# Redesigning a minibinder, mutation by mutation

The target is a pyridoxamine 5'-phosphate oxidase family protein from the Terrabacteria group.

Target sequence: MTATSAHSTETATTPGPRSRAGRRRDTERRLAGDVDLWVATASTEGMPYLVPLSFDWDGATLLVATPTASPTGRNLAASRTVRLGLGATRDVTMIDGDVEVLDLSALPAERGDRFAARTGFDPRTLATPYRWFRITPRRIQAWREADELTGRDLMRDGHWLA

Starting minibinder, 85 residues: MKRYFIIVNYTFEGEEKTMYILIEVLDEGKKQKRTGFKEDENGELVETGSSILKKLPIFKSIEEMIQRKLFMMSLEGMKYEIKEI

Modelled complex:
């Protein structure tokens, strides 16, 4: 250990790939703490569209809102599916989900109040027509670097993997 | 007591529209009342809704918070003016 010991002394602070359970914990923390995410949709002709939206996670679903006439709003209503991206490009969370479309008045007021308090955005007060889109995750993937590509599936068919 | 009036011009279904938002800062900055308005057929402002929200701790100024919220409204062709009143 005469010339290279400085590199070998980093073992206590260098993390390895996270376990699936650890990634689930980090993912649930991110869902509970973040307020914005990327929303990927496609038209019936397959034209992709990607925008950020505010969201609120209630422990089971993500709630978003966007104008009814927006490309995202039209795409979600037509396809009832979505892909979401959370986190930085080197700390990835990807969610594929099923979409329920709700008129603003169809959502219980308490749920809308929670969305507004968490995001600071309340579509119910605005003149432009919005809808709620309630998203149930079906598949979740999470990874940081290449050493996390193996085991990146955290949820399949709506069920967290062990 | 600070109040901000926001005029928002945007496009909806190919038509140019205007909405208005009043933000009232309450409880020494701990709460905000937000009220939306539109013009009726006579050009008079009519409330579209209001709610009371807690102040978000992630911004350094009320103007930054307003700009962030306007961005997330996802309105086509959006232009805005913020007036402190």
């Amino acid at each position: 250990m005469t010339a290279t010991s400085a590199h070998s002394t980093e073992t206590a602070t260098t993390p390895g790939p996270r376990s699936r359970a650890g990634r689930r914990r980090d993912t649930e923390r991110r869902l509970a703490g973040d307020v914005d995410l990327w929303v990927a949709t496609a038209s019936t002709e397959g034209m992709p569209y990607l925008v950020p939206l505010s969201f609120d996670w209630d422990g089971a679903t993500l709630l978003v809102a966007t104008p009814t006439a927006s490309p995202t709003g039209r795409n979600l209503a037509a396809s009832r599916t979505v892909r979401l991206g959370l986190g930085a490009t080197r700390d990835v969370t990807m969610i594929d989900g099923d979409v329920e479309v709700l008129d603003l008045s169809a959502l219980p007021a308490e749920r809308g109040d929670r969305f507004a308090a968490r995001t600071g955005f309340d579509p119910r007060t605005l003149a432009t027509p919005y809808r709620w889109f309630r998203i149930t995750p079906r598949r979740i993937q999470a990874w940081r670097e290449a050493d996390e590509l193996t085991g990146r599936d955290l949820m399949r068919d709506g069920h967290w993997l062990a | 007591m600070k109040r901000y009036f926001i005029i928002v011009n945007y496009t909806f279904e190919g038509e140019e529209k205007t909405m208005y938002i009043l933000i009232e800062v309450l409880d020494e900055g701990k709460k905000q009342k937000r009220t939306g308005f539109k013009e009726d057929e006579n050009g008079e402002l009519v409330e579209t809704g209001s709610s009371i929200l807690k102040k978000l701790p992630i911004f350094k100024s009320i103007e930054e918070m307003i700009q962030r919220k306007l961005f997330m409204m996802s309105l086509e062709g959006m232009k805005y003016e913020i007036k402190e009143i």

Both the structures and the verdicts below were computed, by a model that judges predicted interfaces; nothing here was measured in a lab.

## E13K, T48R, L53G and R68F

The first variant carried E13K, T48R, L53G and R68F, and it came out far behind the starting design in the prediction. In the starting design, the binder's E13 lay against the target's A69, and T48 hydrogen-bonded to the backbone of T125 while touching A127. L53 sat against A116 and G120, and R68 formed a salt bridge with D36. The variant had no trustworthy predicted placement, so there are no new contacts to read. R68F removed a positive charge facing a negative one, which may have hurt, but four mutations came together and the blame can't be divided. The starting design stayed the best.

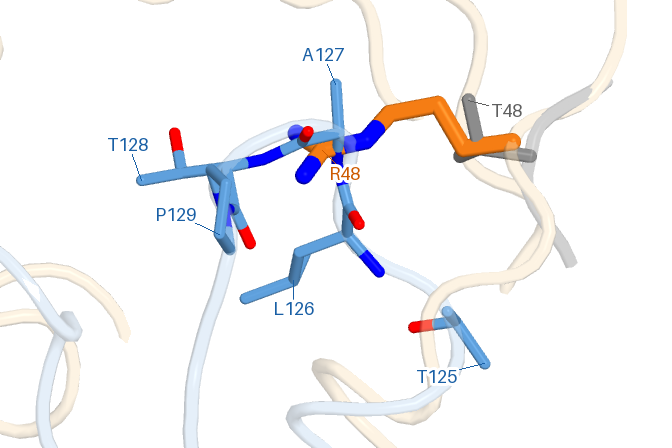
The T48R mutation, with the variant laid onto the earlier design's pose and target residues T125 to P129 drawn; old side chain gray, new one orange, target blue. Each close-up shows one of several predicted models, with close polar atoms joined by dashes; the discussion ignores those that don't recur across predictions.

## F37N, L56M and L75F

Next came F37N, L56M and L75F, and this variant also fell far behind. On the binder's third strand, F37 only grazed the target's A127. L56, in a loop, lightly touched A117 and G120, while L75, on the helix, rested against T128. The model could not settle on a binding pose for the variant, so the fate of those contacts is unknown. F37N swapped a large aromatic side chain for a small polar one, a plausible source of trouble, though not one this variant isolates. The starting design was kept.

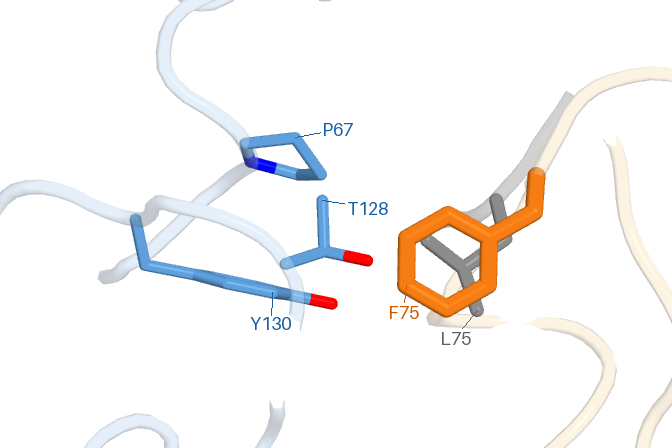
The L75F mutation, with target residues P67, T128 and Y130.

## Y10T, R34Y and L53I

With Y10T, R34Y and L53I, the variant came out behind, though not by the widest margin. Y10 had both hydrogen-bonded to the target's T128 and lain against it; T10 kept only a faint touch. R34 had hydrogen-bonded to the backbone of G120, whereas Y34 merely brushed G120 and T125. I53 held the same neighbors as leucine had, A116 and G120. Elsewhere, the binder's F12 traded P129 for P67 and S70, E13 met R74, and M72 lost the target's P52 and L53. The smaller threonine at position 10 probably covered T128 less well. Nothing was carried forward.

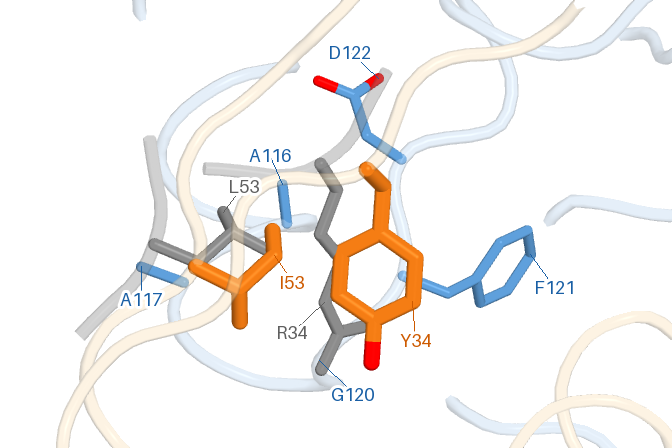
The L53I and R34Y mutations, with target residues A116, A117, G120, F121 and D122.

## R34M and K54E

R34M and K54E were then made together, and the variant came out ahead in the prediction. It became the best design so far, so M34 and E54 were carried forward. The binder's R34 gave up its hydrogen bond to the backbone of G120, and M34 lay against the target's L126 instead. Position 54 had no steady contact with the target before or after the change. The neighboring S51, already hydrogen-bonded to D122, now also sat against it. A nonpolar methionine is a natural partner for a leucine, which may explain the gain, but K54E's share remains unknown.

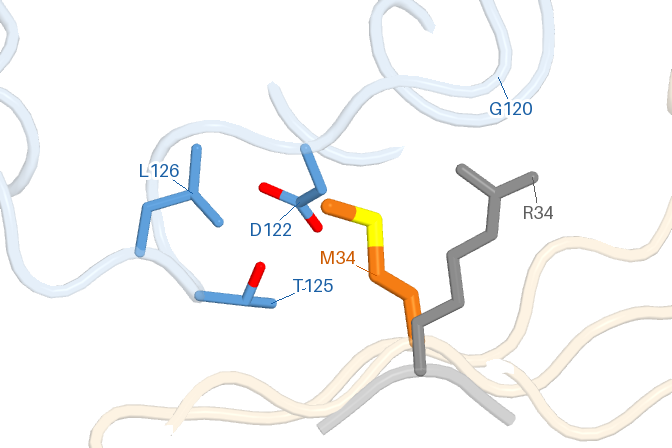
The R34M mutation, with target residues G120, D122, T125 and L126.

## E13Q, S50P, L56F and R68H

E13Q, S50P, L56F and R68H put the next variant far behind the best design so far. The whole binder shifted in its predicted pose. Q13 touched A69 as lightly as glutamate had, and P50 added a faint touch on D122 to the one on T125. F56 sat more fully against G120, and H68 replaced the salt bridge to D36 with a hydrogen bond. The binder's S51 lost its hydrogen bond to D122, and F71 came away from P52. Proline is often disruptive within a strand, so S50P may have contributed to the shift. The best design was unchanged.

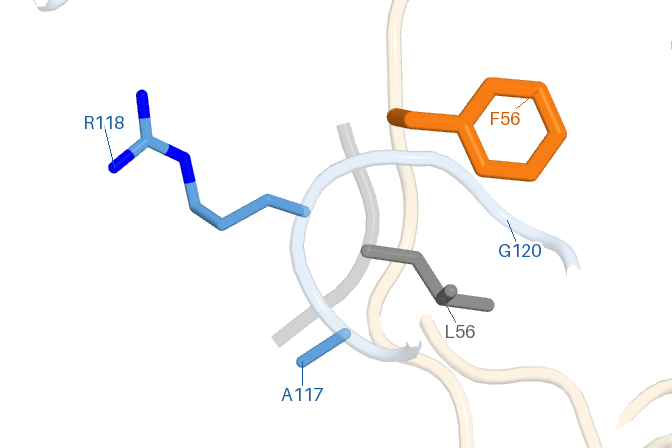
The L56F mutation, with target residues A117, R118 and G120.

## F12I, E13T, L53N and F71Y

This variant combined F12I, E13T, L53N and F71Y, and it landed far behind. In the best design so far, the binder's F12 covered A69, T128 and P129 of the target, with E13 lightly touching A69. L53 sat against A116 and G120, and F71 against P52. No reliable pose emerged for the variant, so its own contacts can't be described. L53N put a polar side chain where a nonpolar one had met an alanine, which may have cost it. The other three mutations are not cleared by that, and none was kept.

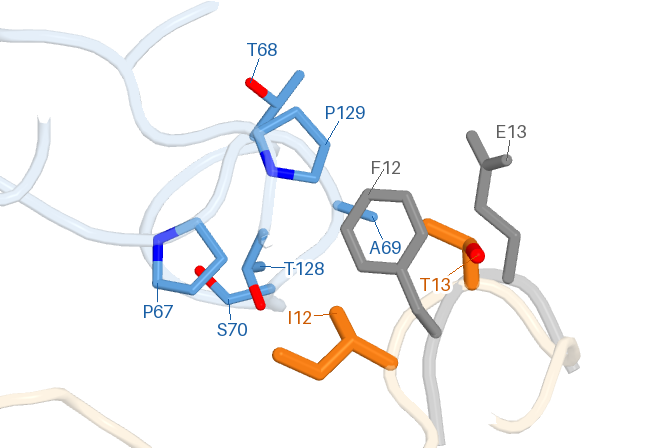
The F12I and E13T mutations, with target residues P67, T68, A69, S70, T128 and P129.

## E13K, F37Y and P57Q

E13K, F37Y and P57Q gave another variant that the prediction placed far behind. K13 lost the light touch on A69, while Y37 still just grazed A127. Q57 gained a contact with the target's V35 that proline had not made. The binder's Q32 also hydrogen-bonded to the backbone of G120, and M34 and L53 both reached F121. Against those gains, L75 let go of T128. On contacts alone this looks like a fair trade, so they do not explain so large a drop. The best design so far stood.

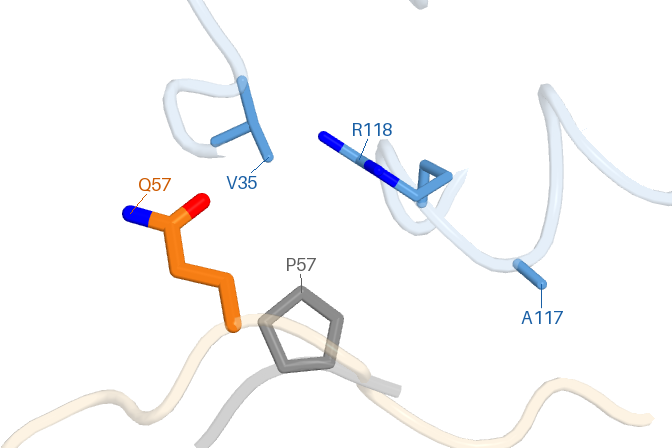
The P57Q mutation, with target residues V35, A117 and R118.

## F12E and G49D

F12E and G49D, made as a pair, left the variant far behind. The binder's F12 had been lying against A69, T128 and P129, and G49 had lightly touched T125. With both mutations in place, the model offered no dependable arrangement of the two proteins. Both changes introduced a negative charge, and at position 12 that charge replaced an aromatic side chain beside a nonpolar alanine and proline. That is a likely mismatch, although G49D could have done harm too. The best design so far was not replaced.

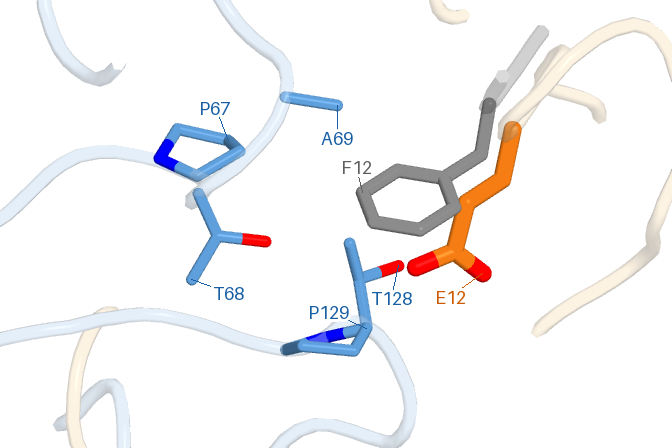
The F12E mutation, with the variant laid onto the earlier design's pose and target residues P67, T68, A69, T128 and P129 drawn.

## Y10F, I21L and L75Y

Y10F, I21L and L75Y were tested next, and the result was far behind. F10 still lay against T128 but no longer hydrogen-bonded to it, as phenylalanine lacks tyrosine's hydroxyl. L21 met the target's L126 more weakly than isoleucine had. The clearest change was on the helix, where L75 had touched P67 and T128 and Y75 had no steady contact at all. The bulkier, more polar tyrosine may simply not suit that spot. All three positions pointed the same way, so none can be singled out, and the best design stayed put.

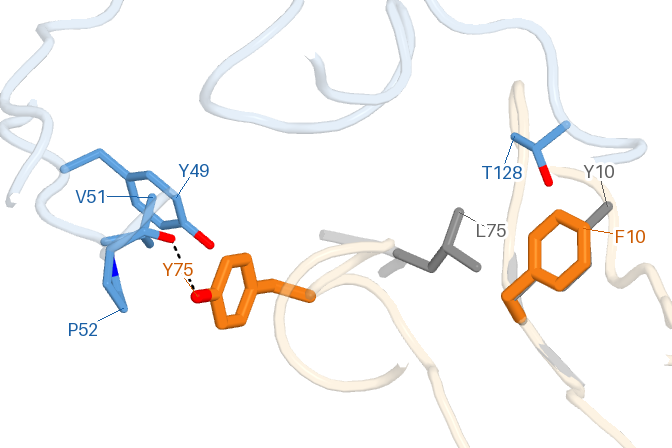
The L75Y and Y10F mutations, with the old binder laid onto the new pose and target residues Y49, V51, P52 and T128 drawn.

## Y10H, G36D, L56K and E76L

The set of Y10H, G36D, L56K and E76L also finished far behind. Y10 had been hydrogen-bonded to T128 and resting on it. The other three had only light contacts: G36 with T125, L56 with A117 and G120, and E76 with P71. The variant's pose was too uncertain to show what replaced them. L56K set a positive charge where a nonpolar side chain had met an alanine, which may be one problem among several. The best design so far carried on without these changes.

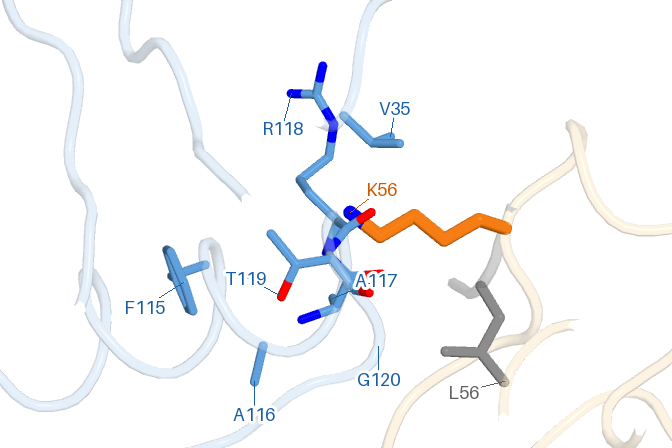
The L56K mutation, with the variant laid onto the earlier design's pose and target residues V35 and F115 to G120 drawn.

## F37I and G49S

F37I and G49S brought the variant out far behind. I37 lost even the faint touch that phenylalanine had on A127. S49 brushed R124 as well as T125, and the binder's E54 gained a hydrogen bond between its backbone and that of A117. Nearby, T48 came away from A127. Isoleucine is smaller than phenylalanine, which could account for the contact lost at position 37. Still, these are small changes beside a large predicted drop, and the contacts leave much of it unexplained. Neither mutation was kept.

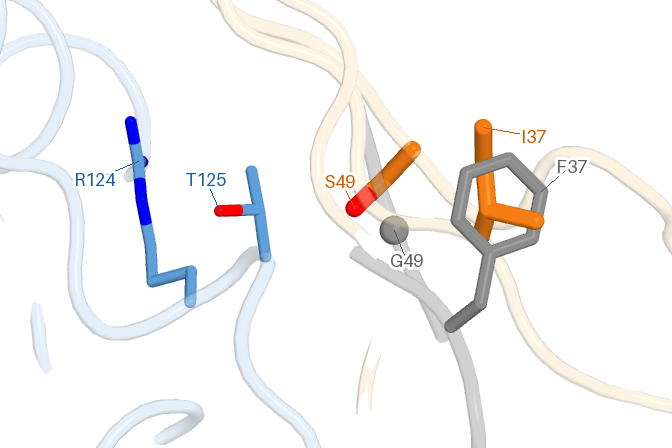
The G49S and F37I mutations, with target residues R124 and T125.

## F12M, G49I, K69L and M72Q

F12M, G49I, K69L and M72Q together came out ahead, and all four entered the new best design. M12 kept P129 but gave up A69 and T128. I49 lay against R124 and T125, and L69 exchanged lysine's contacts with G120, including a backbone hydrogen bond, for F121. Q72 hydrogen-bonded to D36 and still touched the target's L53, though it left P52. The binder's L53 reached F121, and L56 and I58 both met V35, while T48, F71 and M73 each lost a contact. Polar glutamine probably suits the charged D36 better than methionine did, but the gain belongs to the group.

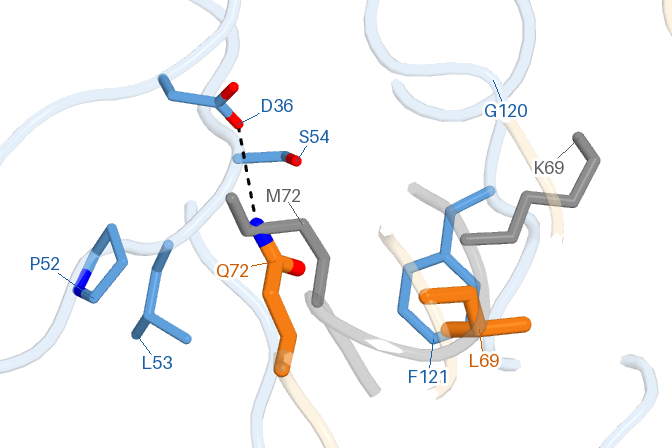
The M72Q and K69L mutations, with target residues D36, P52, L53, S54, G120 and F121.

## L53S and E76V

Built on that new best, L53S and E76V sent the variant far behind. The binder's L53 had been seated against A116, G120 and F121; S53 barely met the first two and lost the third. E76 had hydrogen-bonded to T66, S70 and T72, and V76 offered only nonpolar contact with P67 and S70. M73 regained L126 and M78 touched T128, but L56 lost G120. Serine is smaller and more polar than leucine, and valine's side chain cannot hydrogen-bond, so either mutation could have done the damage. The best design was retained.

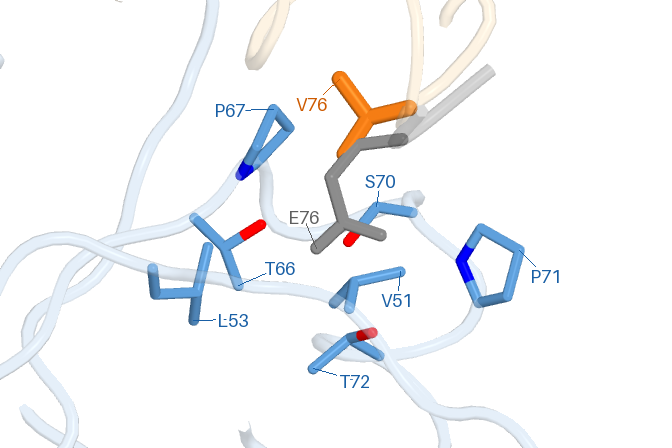
The E76V mutation, with target residues V51, L53, T66, P67, S70, P71 and T72.

## M65Q and E76D

M65Q and E76D produced a variant that came out level with the best design so far, which therefore kept its place. Q65 touched G120 more lightly than methionine had. D76 kept the hydrogen bonds to T66, S70 and T72, added one to the backbone of T72, and also lay against V51 and T72. M34 picked up L126 again. Aspartate keeps glutamate's negative charge on a shorter side chain, which may be why this part of the interface held. Whether one mutation offset the other can't be told.

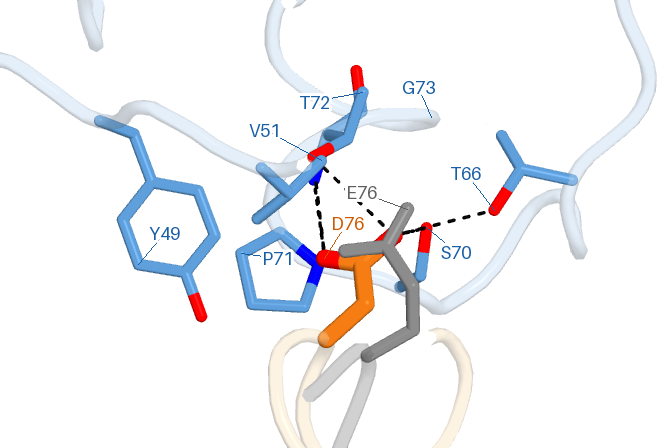
The E76D mutation, with target residues Y49, V51, T66, S70, P71, T72 and G73.

## I58E and E76Q

I58E and E76Q came out behind in the prediction. E58 still lay against the target's V35, as isoleucine had. Q76 kept its hydrogen bonds to S70 and T72 and gained one to the backbone of T72, but lost the one to T66. Most contacts therefore survived, and they only partly explain the result. One possible reason is that a charged side chain makes a poorer neighbor for nonpolar V35, but E76Q could equally be responsible. Both were dropped.

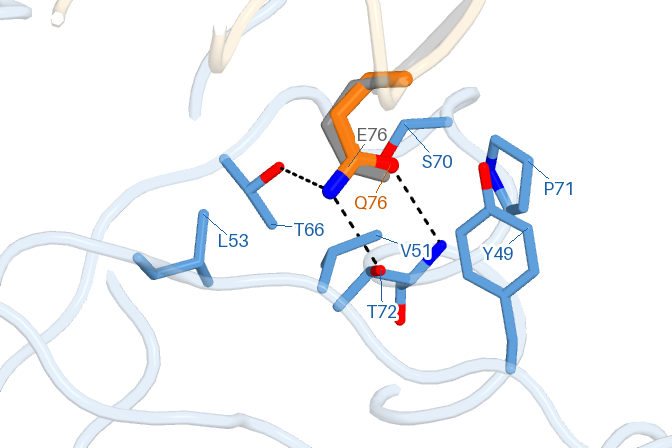
The E76Q mutation, with target residues Y49, V51, L53, T66, S70, P71 and T72.

## I49G, R68H and L69R

The trio of I49G, R68H and L69R came out ahead, and the variant became the new best design. I49G restored the original glycine, leaving only a light touch on T125. H68 hydrogen-bonded to D36 in place of arginine's salt bridge. R69 stayed against F121 and added hydrogen bonds to S54 and to the backbone of T119. Around them, T48 returned to A127, Q72 hydrogen-bonded to the backbone of S54, and M73 met F121, while S51 lost its hydrogen bond to D122. Arginine is long and polar, so it may serve this mixed surface better than leucine, but the three changes were not tested apart.

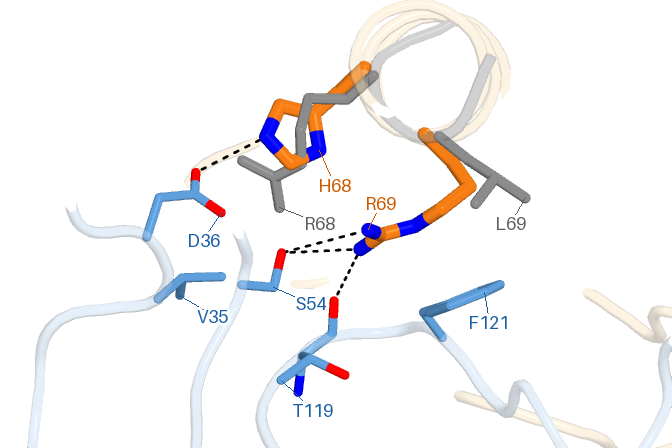
The R68H and L69R mutations, with target residues V35, D36, S54, T119 and F121.

## F37W, K38M and E76L

F37W, K38M and E76L dropped the next variant far behind. F37 and K38 had each just touched A127. E76 was much busier, with hydrogen bonds to T66, T72 and the backbone of T72, plus contact with S70. The variant's predicted pose was not firm enough to say what became of any of them. Leucine's side chain cannot hydrogen-bond, so E76L probably gave up that network, though the two strand mutations may have added to the loss. The best design so far was untouched.

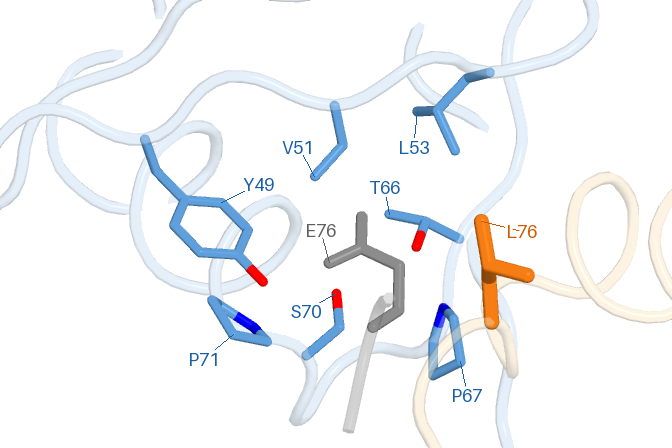
The E76L mutation, with the variant laid onto the earlier design's pose and target residues Y49, V51, L53, T66, P67, S70 and P71 drawn.

## M12D, E76L and M78I

M12D, E76L and M78I were combined last, and the variant came out far behind. D12 still touched P129, and I78 met P67 only lightly. L76 lay against V51, with glutamate's hydrogen bonds gone. On the same helix, Q72 lost both the target's L53 and the backbone of S54, and M73 lost F121, while M19 gained A127. Replacing a charged, hydrogen-bonding side chain with a nonpolar one likely hurt, but M12D and M78I cannot be ruled out.

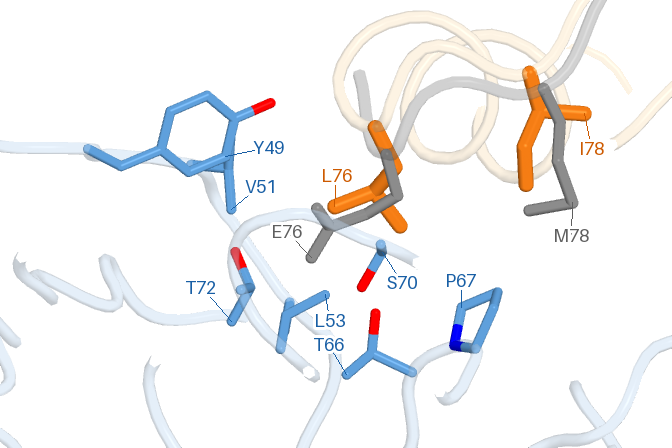
The E76L and M78I mutations, with target residues Y49, V51, L53, T66, P67, S70 and T72.

## The best design overall

The overall best is the variant that brought in I49G, R68H and L69R. Relative to the start, it carries F12M, R34M, K54E, R68H, K69R and M72Q, and it is predicted to be far ahead.

Final sequence: MKRYFIIVNYTMEGEEKTMYILIEVLDEGKKQKMTGFKEDENGELVETGSSILEKLPIFKSIEEMIQHRLFQMSLEGMKYEIKEI

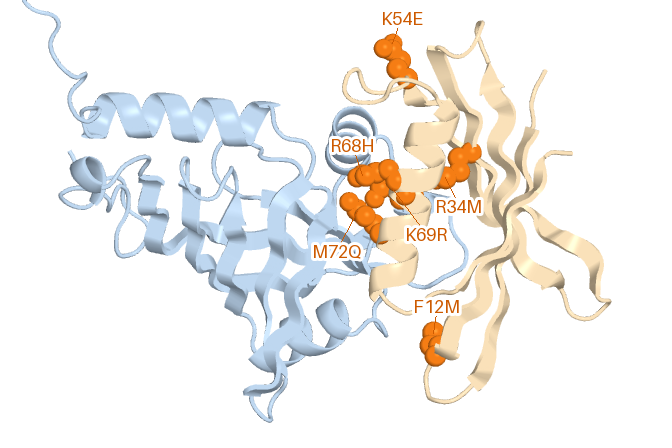
The whole final complex, with the target in pale blue, the binder in pale orange and the side chains that differ from the start as orange spheres.

## What this target wants from a binder

The predictions favor a mostly nonpolar strand face bordered by a polar helix. At the center is the binder's L53, against A116, G120 and F121. Glycine, asparagine and serine there all belonged to variants far behind, and even isoleucine came out behind, so leucine is the safest choice. L56 and I58 extend this nonpolar patch to V35, and no replacement tried at either position came out ahead. Methionine at 34 and 12 appeared in gains, while the acids tried at 12 came with large losses.

The helix needs side chains that can hydrogen-bond. Position 76 wants an acid beside T66, S70 and T72: aspartate held level, glutamine came out behind, and valine and leucine fell far behind, always with other mutations present. Near D36, glutamine at 72 and either arginine or histidine at 68 are compatible with good predictions. Arginine at 69 can serve F121, S54 and T119 together.

Some positions are best left alone. Every change tried at Y10, F37 and L75 came out behind, although F37 hardly touches the target, so its role is unclear. Position 49 remains open, since glycine and isoleucine both appeared in best designs.

Above all, the predictions advise against putting charge into the nonpolar patch, trimming L53, or making position 76 nonpolar. Because the mutations were always tested in groups, these are leanings rather than rules.